Engineer: The target is uroporphyrin-III C-methyltransferase, with this sequence: MTVRCVKVHDLLHGDAGAGGASVLVDRLWPRGVKKEDLPHDEWLKDVAPSPELRTWFDHDAEKFGEFAKRYRQELDEGNDDVEKLERLAENGDVTLLYAAKDREINHAVVLADWLEKK

The binder is a nanobody, starting from: EVQLVESGGGLVQPGGSLTLSCAASGFTVEDDSMAWYRQAPGKKRELVAGIDPFDGTEYMDSVKGRFTISRDNAKNSVYLQMNSLRAEDTAVYYCATQTEDDAWYYTVWGQGTLVTVSS

Predicted structure:
Amino acid sequence: MTVRCVKVHDLLHGDAGAGGASVLVDRLWPRGVKKEDLPHDEWLKDVAPSPELRTWFDHDAEKFGEFAKRYRQELDEGNDDVEKLERLAENGDVTLLYAAKDREINHAVVLADWLEKK
Amino acid sequence: EVQLVESGGGLVQPGGSLTLSCAASGFTVEDDSMAWYRQAPGKKRELVAGIDPFDGTEYMDSVKGRFTISRDNAKNSVYLQMNSLRAEDTAVYYCATQTEDDAWYYTVWGQGTLVTVSS
Repeated sequence: MTVRCVKVHDLLHGDAGAGGASVLVDRLWPRGVKKEDLPHDEWLKDVAPSPELRTWFDHDAEKFGEFAKRYRQELDEGNDDVEKLERLAENGDVTLLYAAKDREINHAVVLADWLEKK
Repeated sequence: EVQLVESGGGLVQPGGSLTLSCAASGFTVEDDSMAWYRQAPGKKRELVAGIDPFDGTEYMDSVKGRFTISRDNAKNSVYLQMNSLRAEDTAVYYCATQTEDDAWYYTVWGQGTLVTVSS
């Protein structure tokens, strides 16, 4: 399988494409994006970092290493949405859709790496 | 400018009902995730209920079956119907949405409306 990360606004502006199963991995729907404008196969809210972890991290680049460690721990504990995502990745290619501005320092990159190392 | 204005709070007896309203401006509630939070004195703000553009809802465990979140897209408003109120529901209730491009959790709030359930 191949796991890719695609920023929602890059997809909407035609700057990127989605392959395989497309999965939105944010806890909230991206503000201002009409639902008909973002076709996706699944929206798996509970694969996103916990609210507590998100608040602690606050997109601070210096905290990203520790964020990634804690987020992997949350993924290892699992839940119904994490299990669904794992099944999708076992059955083919997956595109992870995310809204965060930073394309390198975000939870989707950590999640993709976690999926590929299973 | 994003603004959220809550209303409908008040004093109610245990077992009573109350409907909270949230008028939104500066964005369209139809295309956004919206929530109600509450904060009791000396406690942290906690998520009560959420609604997404697909009418998917979530509720904290203690309010499931008693509270209903809904929205009216024509009025650009979100509501919280609160039934079977208990003393522990006493709190300031906030309507909430997210900041632009940060779809992780709710960070924009209104001024709040006080709900008091007398015991």

Where does it sit?

Analyst: On a patch of loops and helices mixing basic and hydrophobic side chains. All structures and outcomes here are computed, not measured. Numbering runs sequentially along each chain, without an antibody scheme, and mutations are always the binder's.

Engineer: What does Ser33Arg/Glu100Leu/Tyr106Phe do to affinity?

Analyst: It sharply reduces predicted affinity, leaving no reliable pose. In CDR1, Ser33 rests against target Leu28 and hydrogen-bonds to the neighbouring Trp29 backbone. Arginine may be too bulky there, though the two CDR3 mutations could contribute.

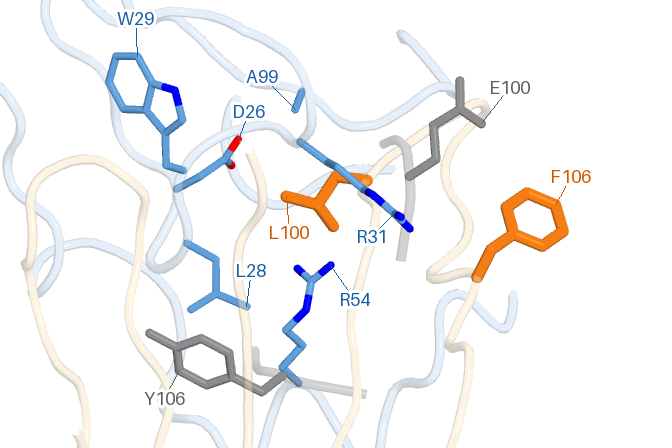
Glu100Leu/Tyr106Phe near target Leu28 and Arg31, with old side chains gray, new ones orange and target residues blue. Only one of the repeated predictions is pictured each time, with dashes for its possible hydrogen bonds; the text goes by what most predictions agree on, which may be fewer bonds.

Engineer: Say whether Asp52Tyr/Tyr105Trp raises binding.

Analyst: It doesn't; predicted binding falls. In CDR2, Asp52's salt bridge to target Lys45 becomes a hydrogen bond. The CDR3 tryptophan adds contacts with target Arg27 and Pro51, but these apparently don't offset that change and contacts lost at binder Ser33, Pro53 and Phe54.

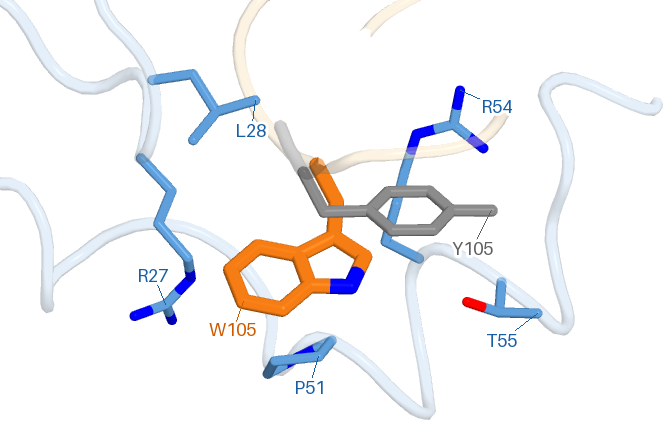
Tyr105Trp near target Arg27, Pro51 and Arg54.

Engineer: Should Asp52Asn/Tyr106Leu go into affinity maturation?

Analyst: No; it is predicted to undermine binding. Neutral Asn52 still touches target Trp43 but loses the Lys45 bridge, while Leu106 gives up tyrosine's packing against target Leu28. Binder Glu58 also loses its bridge to target Arg27.

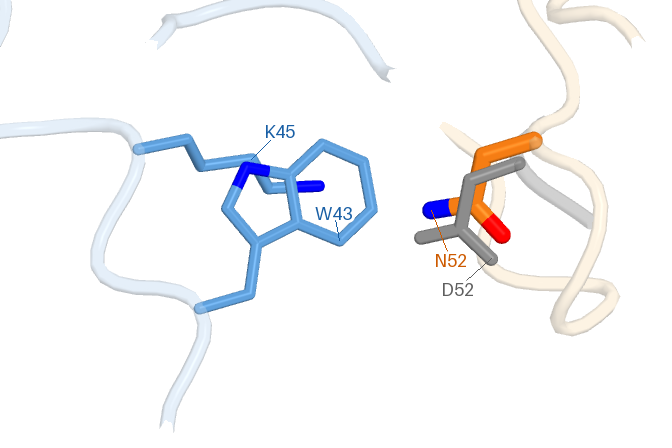
Asp52Asn beside target Trp43 and Lys45.

Engineer: What does Ser33Asp/Asp101Gly do to affinity?

Analyst: It raises predicted affinity, so this replaces the starting design as the template for subsequent rounds. Asp33 preserves serine's contacts, and CDR3 position 101 only grazes the target either way. The contacts don't explain the gain.

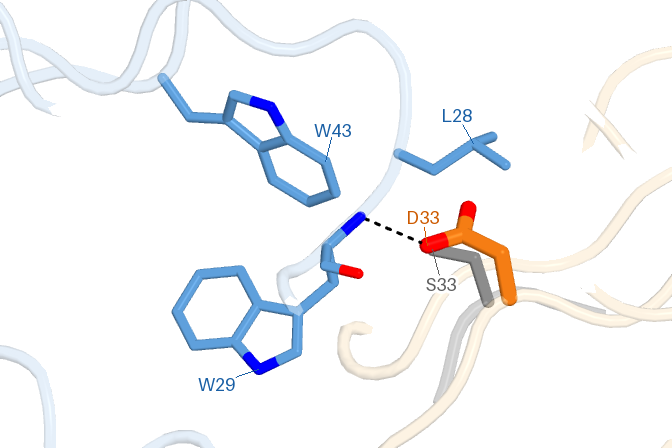
Ser33Asp beside target Leu28, Trp29 and Trp43.

Engineer: Say whether Asp102Tyr/Ala103Phe raises binding.

Analyst: It doesn't; modelled binding drops steeply. In CDR3, Asp102 forms a salt bridge with target Arg54, and Ala103 pairs backbone to backbone with target Arg27 and Leu28. Both interactions vanish, suggesting the two rings cannot fit this close approach.

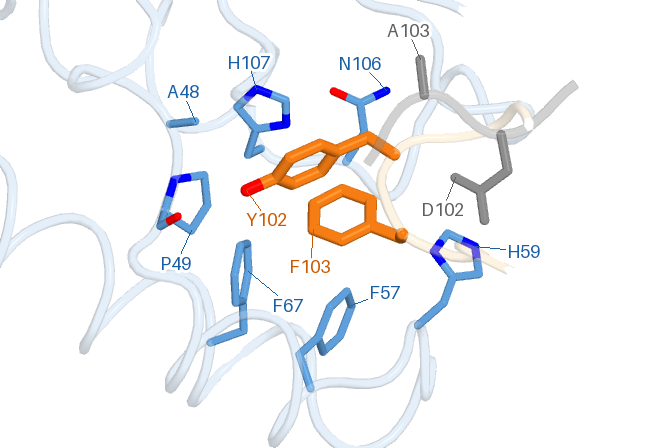
Asp102Tyr/Ala103Phe, with the binders superposed, near target Phe57, His59 and Phe67.

Engineer: Should Asp32Arg/Asp52Ser be carried forward?

Analyst: No; predicted binding is far weaker, with no dependable placement. In the template, CDR1's Asp32 pairs with target Arg31, and binder Asp52 with target Lys45. Both acids go, and the new arginine probably faces a like charge.

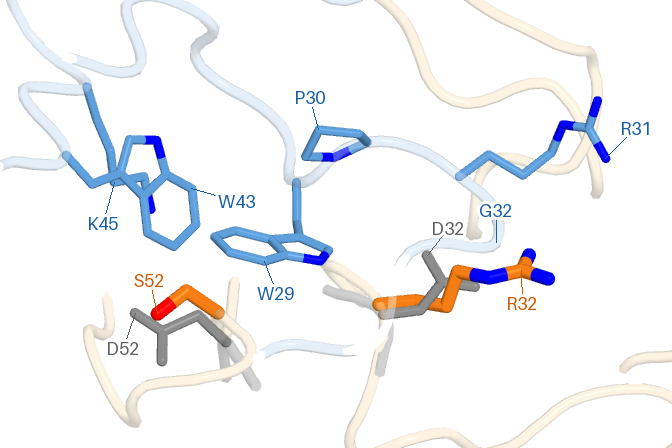
Asp32Arg/Asp52Ser near target Arg31, Trp43 and Lys45.

Engineer: What does Asp33Ile/Glu58Asn do to affinity?

Analyst: It greatly reduces computed affinity, and the pose becomes uncertain. Isoleucine's side chain cannot hydrogen-bond to the target's Trp29 backbone, and Asn58 in CDR2 cannot form a salt bridge with target Arg27. Either loss might be responsible.

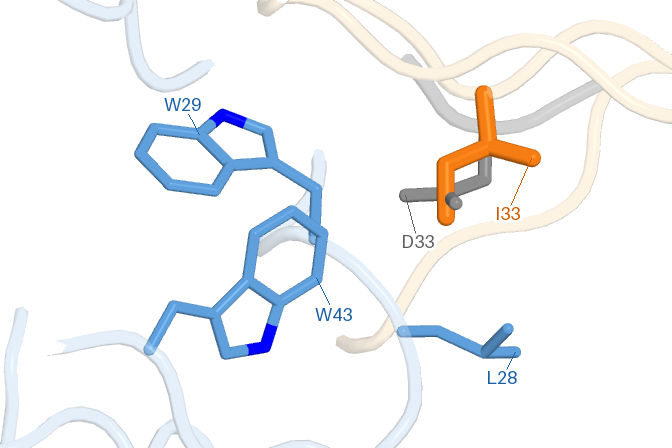
Asp33Ile beside target Leu28 and Trp29.

Engineer: Say whether Asp52Tyr/Tyr106Phe raises binding.

Analyst: It doesn't; predicted binding falls sharply, without a credible pose. Target Lys45 again loses its acidic partner, a plausible cause. Binder Tyr106, which lies against target Leu28, also loses its hydroxyl, and the effects can't be separated.

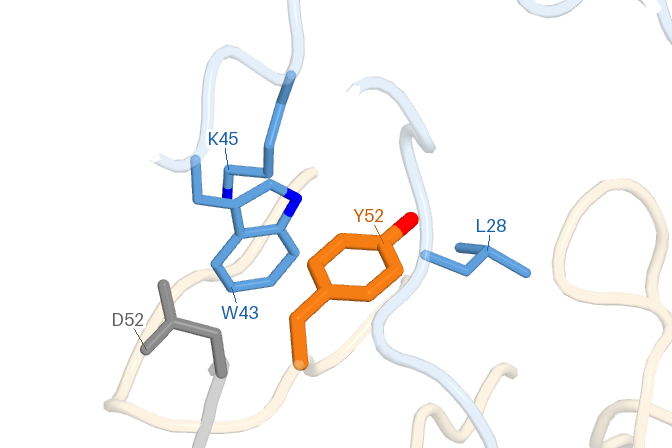
Asp52Tyr beside target Trp43 and Lys45.

Engineer: Should Asp33Phe/Tyr105Asp go into the template?

Analyst: No; expected binding is much weaker, and no clear pose emerges. Phenylalanine puts a ring where a small polar group meets the target's backbone, while Asp105 removes the ring lying against target Arg54 and Thr55.

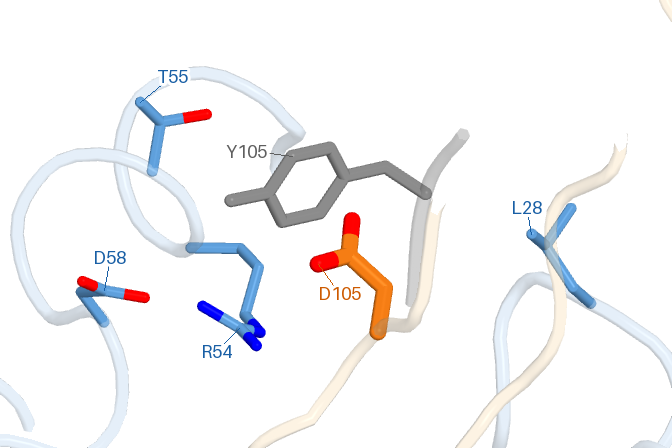
Tyr105Asp, overlaid on the template's pose, near target Arg54, Thr55 and Asp58.

Engineer: What does Asp33Val/Glu58Tyr do to affinity?

Analyst: It cuts predicted affinity severely, leaving the placement unresolved. Valine is compact, so bulk seems a less likely explanation than losing the hydrogen bond to target Trp29, the salt bridge to target Arg27, or both.

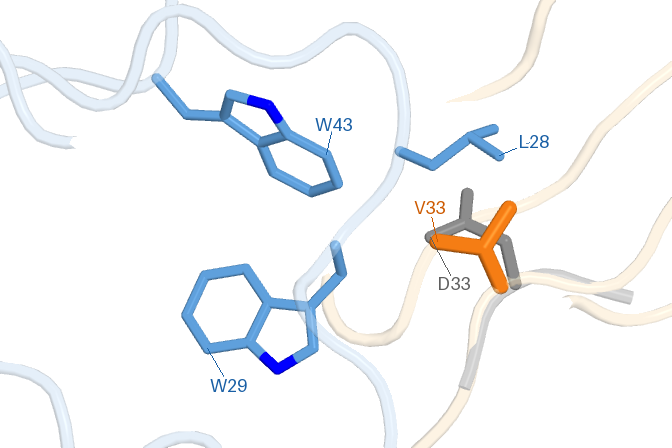
Asp33Val beside target Leu28 and Trp29.

Engineer: Say whether Phe27Tyr/Thr97Asp/Asp102Tyr raises binding.

Analyst: It doesn't; modelled binding is far lower, and the binder shifts. CDR1 position 27 leaves target Arg31, Asp97 finds no steady partner, and Tyr102 trades the bridge to target Arg54 for packing against target Lys101. Binder Glu100 takes over that bridge, but binder Asp32 and Glu58 lose theirs.

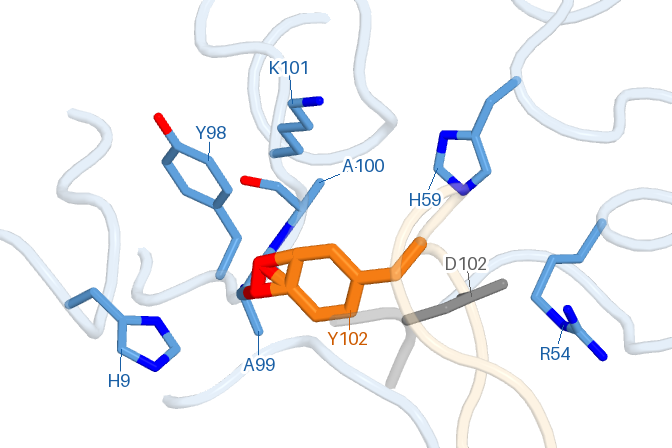
Asp102Tyr near target Arg54 and Lys101.

Engineer: Should Asp32Thr/Asp33Asn be carried forward?

Analyst: Yes; it is predicted to boost binding and becomes the template. Thr32 packs against target Arg31 in place of a salt bridge, and Asn33 retains the hydrogen bond to target Trp29. Binder Gly101 and Asp102 gain backbone hydrogen bonds with target Arg31, so a less acidic CDR1 may let CDR3 settle better.

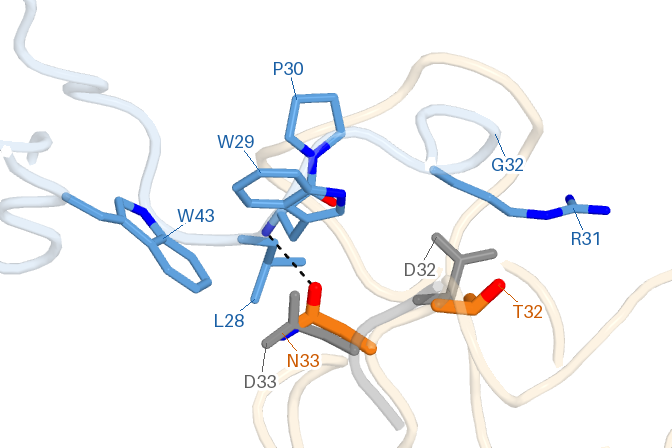
Asp32Thr/Asp33Asn beside target Leu28, Trp29 and Arg31.

Engineer: What does Thr99Asp/Tyr105Phe do to affinity?

Analyst: It leaves predicted affinity about the same, so the template stays. CDR3 position 99 only brushes target Arg31 either way. Phe105 loses tyrosine's hydrogen bond to the target's Arg54 backbone but still packs there, suggesting the hydroxyl is dispensable.

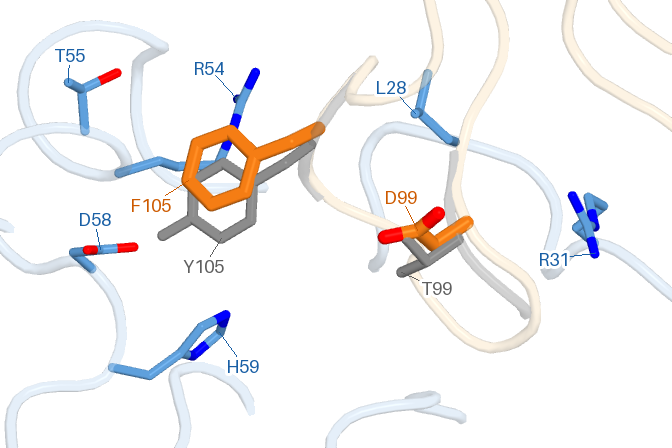
Thr99Asp/Tyr105Phe near target Arg31, Arg54 and Thr55.

Engineer: Say whether Gly26Val/Gln98Pro/Tyr105Leu raises binding.

Analyst: It does in the predictions, making this the template. Val26 in CDR1 has no lasting target contact. Pro98 loses glutamine's hydrogen bond to target Trp29 but keeps the packing on target Leu28 and the backbone bond to target Arg31. Leu105 lies against target Arg54 and Thr55. Proline might stiffen CDR3 helpfully, but no single mutation can be credited.

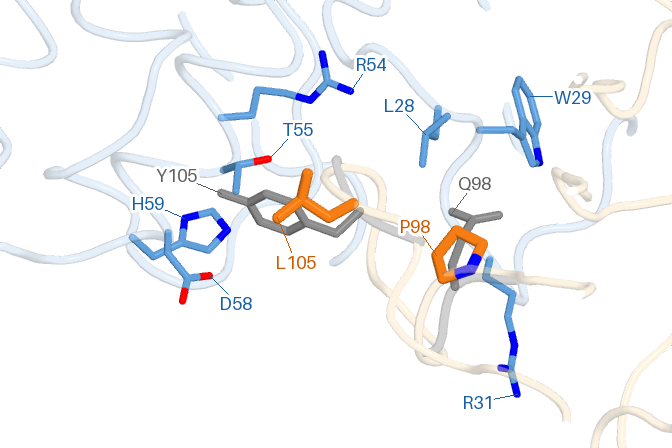
Gln98Pro/Tyr105Leu near target Leu28, Arg31, Arg54 and Thr55.

Engineer: Should Phe54Leu/Gly101Phe/Ala103Val go into affinity maturation?

Analyst: No; predicted binding suffers badly as the binder moves. Leu54 preserves CDR2's packing against target Trp29, Lys35 and Trp43. However, Phe101 swaps glycine's backbone bond for the aromatic patch around target Phe67, and Val103 disengages. Added bulk in CDR3 is the likelier cause.

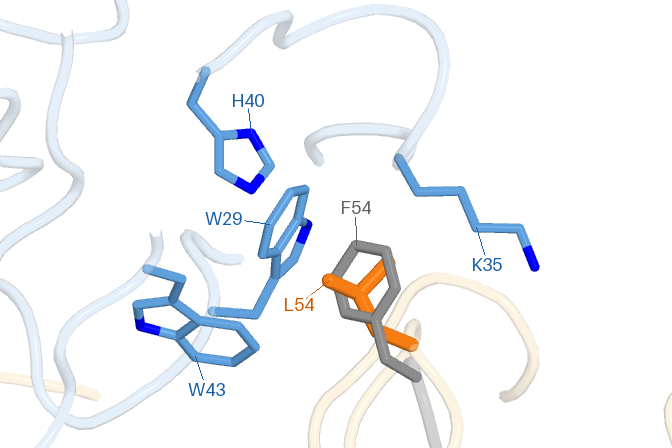
Phe54Leu beside target Trp29, Lys35 and Trp43.

Engineer: What does Phe27Leu/Asp52Asn/Glu100Asn do to affinity?

Analyst: It greatly reduces computed affinity. In an altered pose, Asn100 gains hydrogen bonds to target Asp26 and Leu28. These apparently cannot repay losing the bridge to target Lys45, plus binder Phe27's packing and several CDR3 backbone bonds at target Arg31.

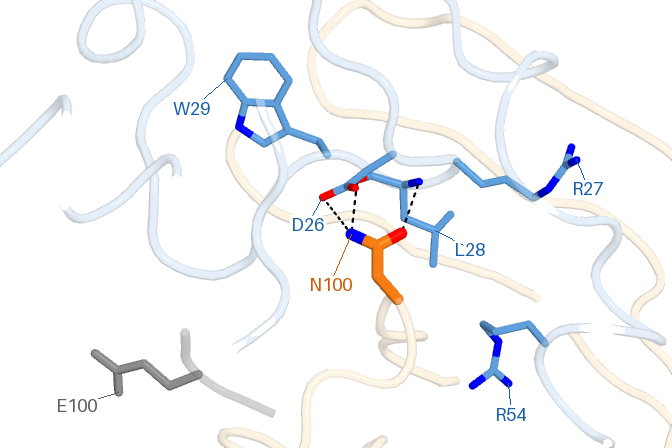
Glu100Asn, with the binders superposed, near target Asp26 and Leu28.

Engineer: Say whether Asn33Trp/Leu105Glu raises binding.

Analyst: It doesn't; predicted binding drops steeply, and the pose changes. Trp33 still touches target Leu28 but loses the bond to target Trp29. Glu105 makes no steady contact where leucine met target Arg54, so an opposite charge doesn't guarantee a salt bridge.

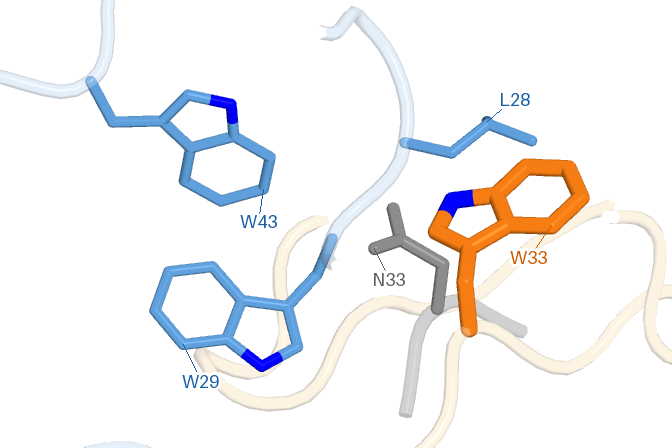
Asn33Trp beside target Leu28, Trp29 and Trp43.

Engineer: Should Glu30Gln/Ala103Val/Trp104Gln go into the template?

Analyst: No; modelled binding is far weaker, with the binder displaced. CDR3's Trp104 nestles among target Pro49, Arg54, His59, Phe67 and His107, contacts that glutamine gives up. Val103 loses the backbone pairing with target Leu28. CDR1's Glu30 only skims the target, so probably matters less.

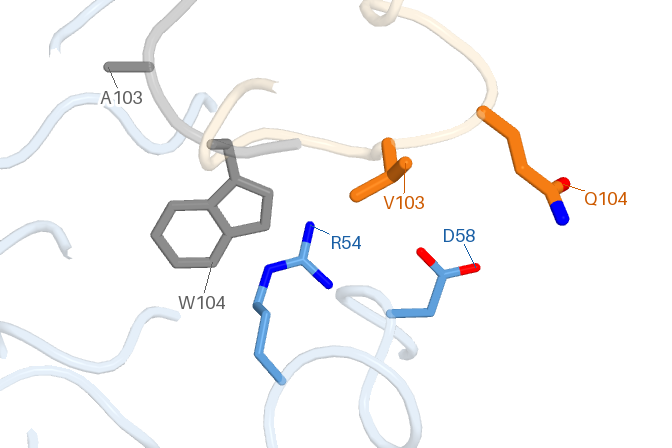
Ala103Val/Trp104Gln, with the binders superposed, near target Arg54 and Asp58.

Engineer: Which design is best overall?

Analyst: The one carrying Gly26Val/Asp32Thr/Ser33Asn/Gln98Pro/Asp101Gly/Tyr105Leu, predicted to bind far better than the start, with a confidently modelled interface: EVQLVESGGGLVQPGGSLTLSCAASVFTVEDTNMAWYRQAPGKKRELVAGIDPFDGTEYMDSVKGRFTISRDNAKNSVYLQMNSLRAEDTAVYYCATPTEGDAWLYTVWGQGTLVTVSS

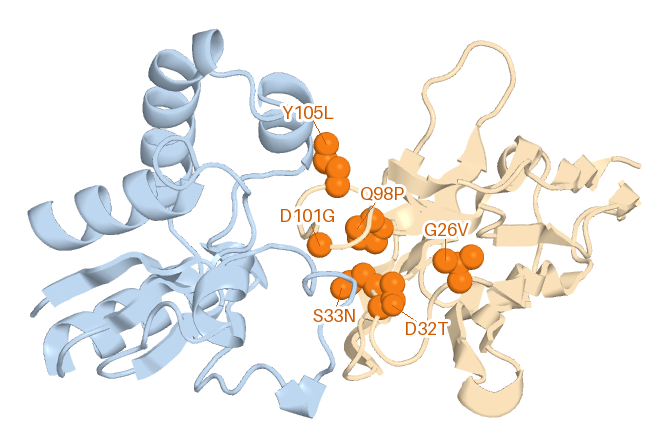
The final complex, with the target pale blue, the binder pale orange and side chains differing from the start as orange spheres.

Engineer: What does this target want from a binder?

Analyst: The predictions favor a close fit along the target's Asp26 to Arg31 loop. On the binder, that means a small hydrogen-bonding side chain at 33, compact Gly101 and Ala103 for backbone pairing, and packing from Phe27, Thr32, Pro98 and Tyr106. They also favor binder acids at 52 and 58, facing target Lys45 and Arg27, tryptophan at 104 for the aromatic patch, and hydrophobic side chains at binder positions 54 and 105.

They disfavor bulky or nonpolar residues at binder position 33, removing those two acids, enlarging 101 to 103, and an acid at 105. Because the mutations come in groups, each preference remains an inference.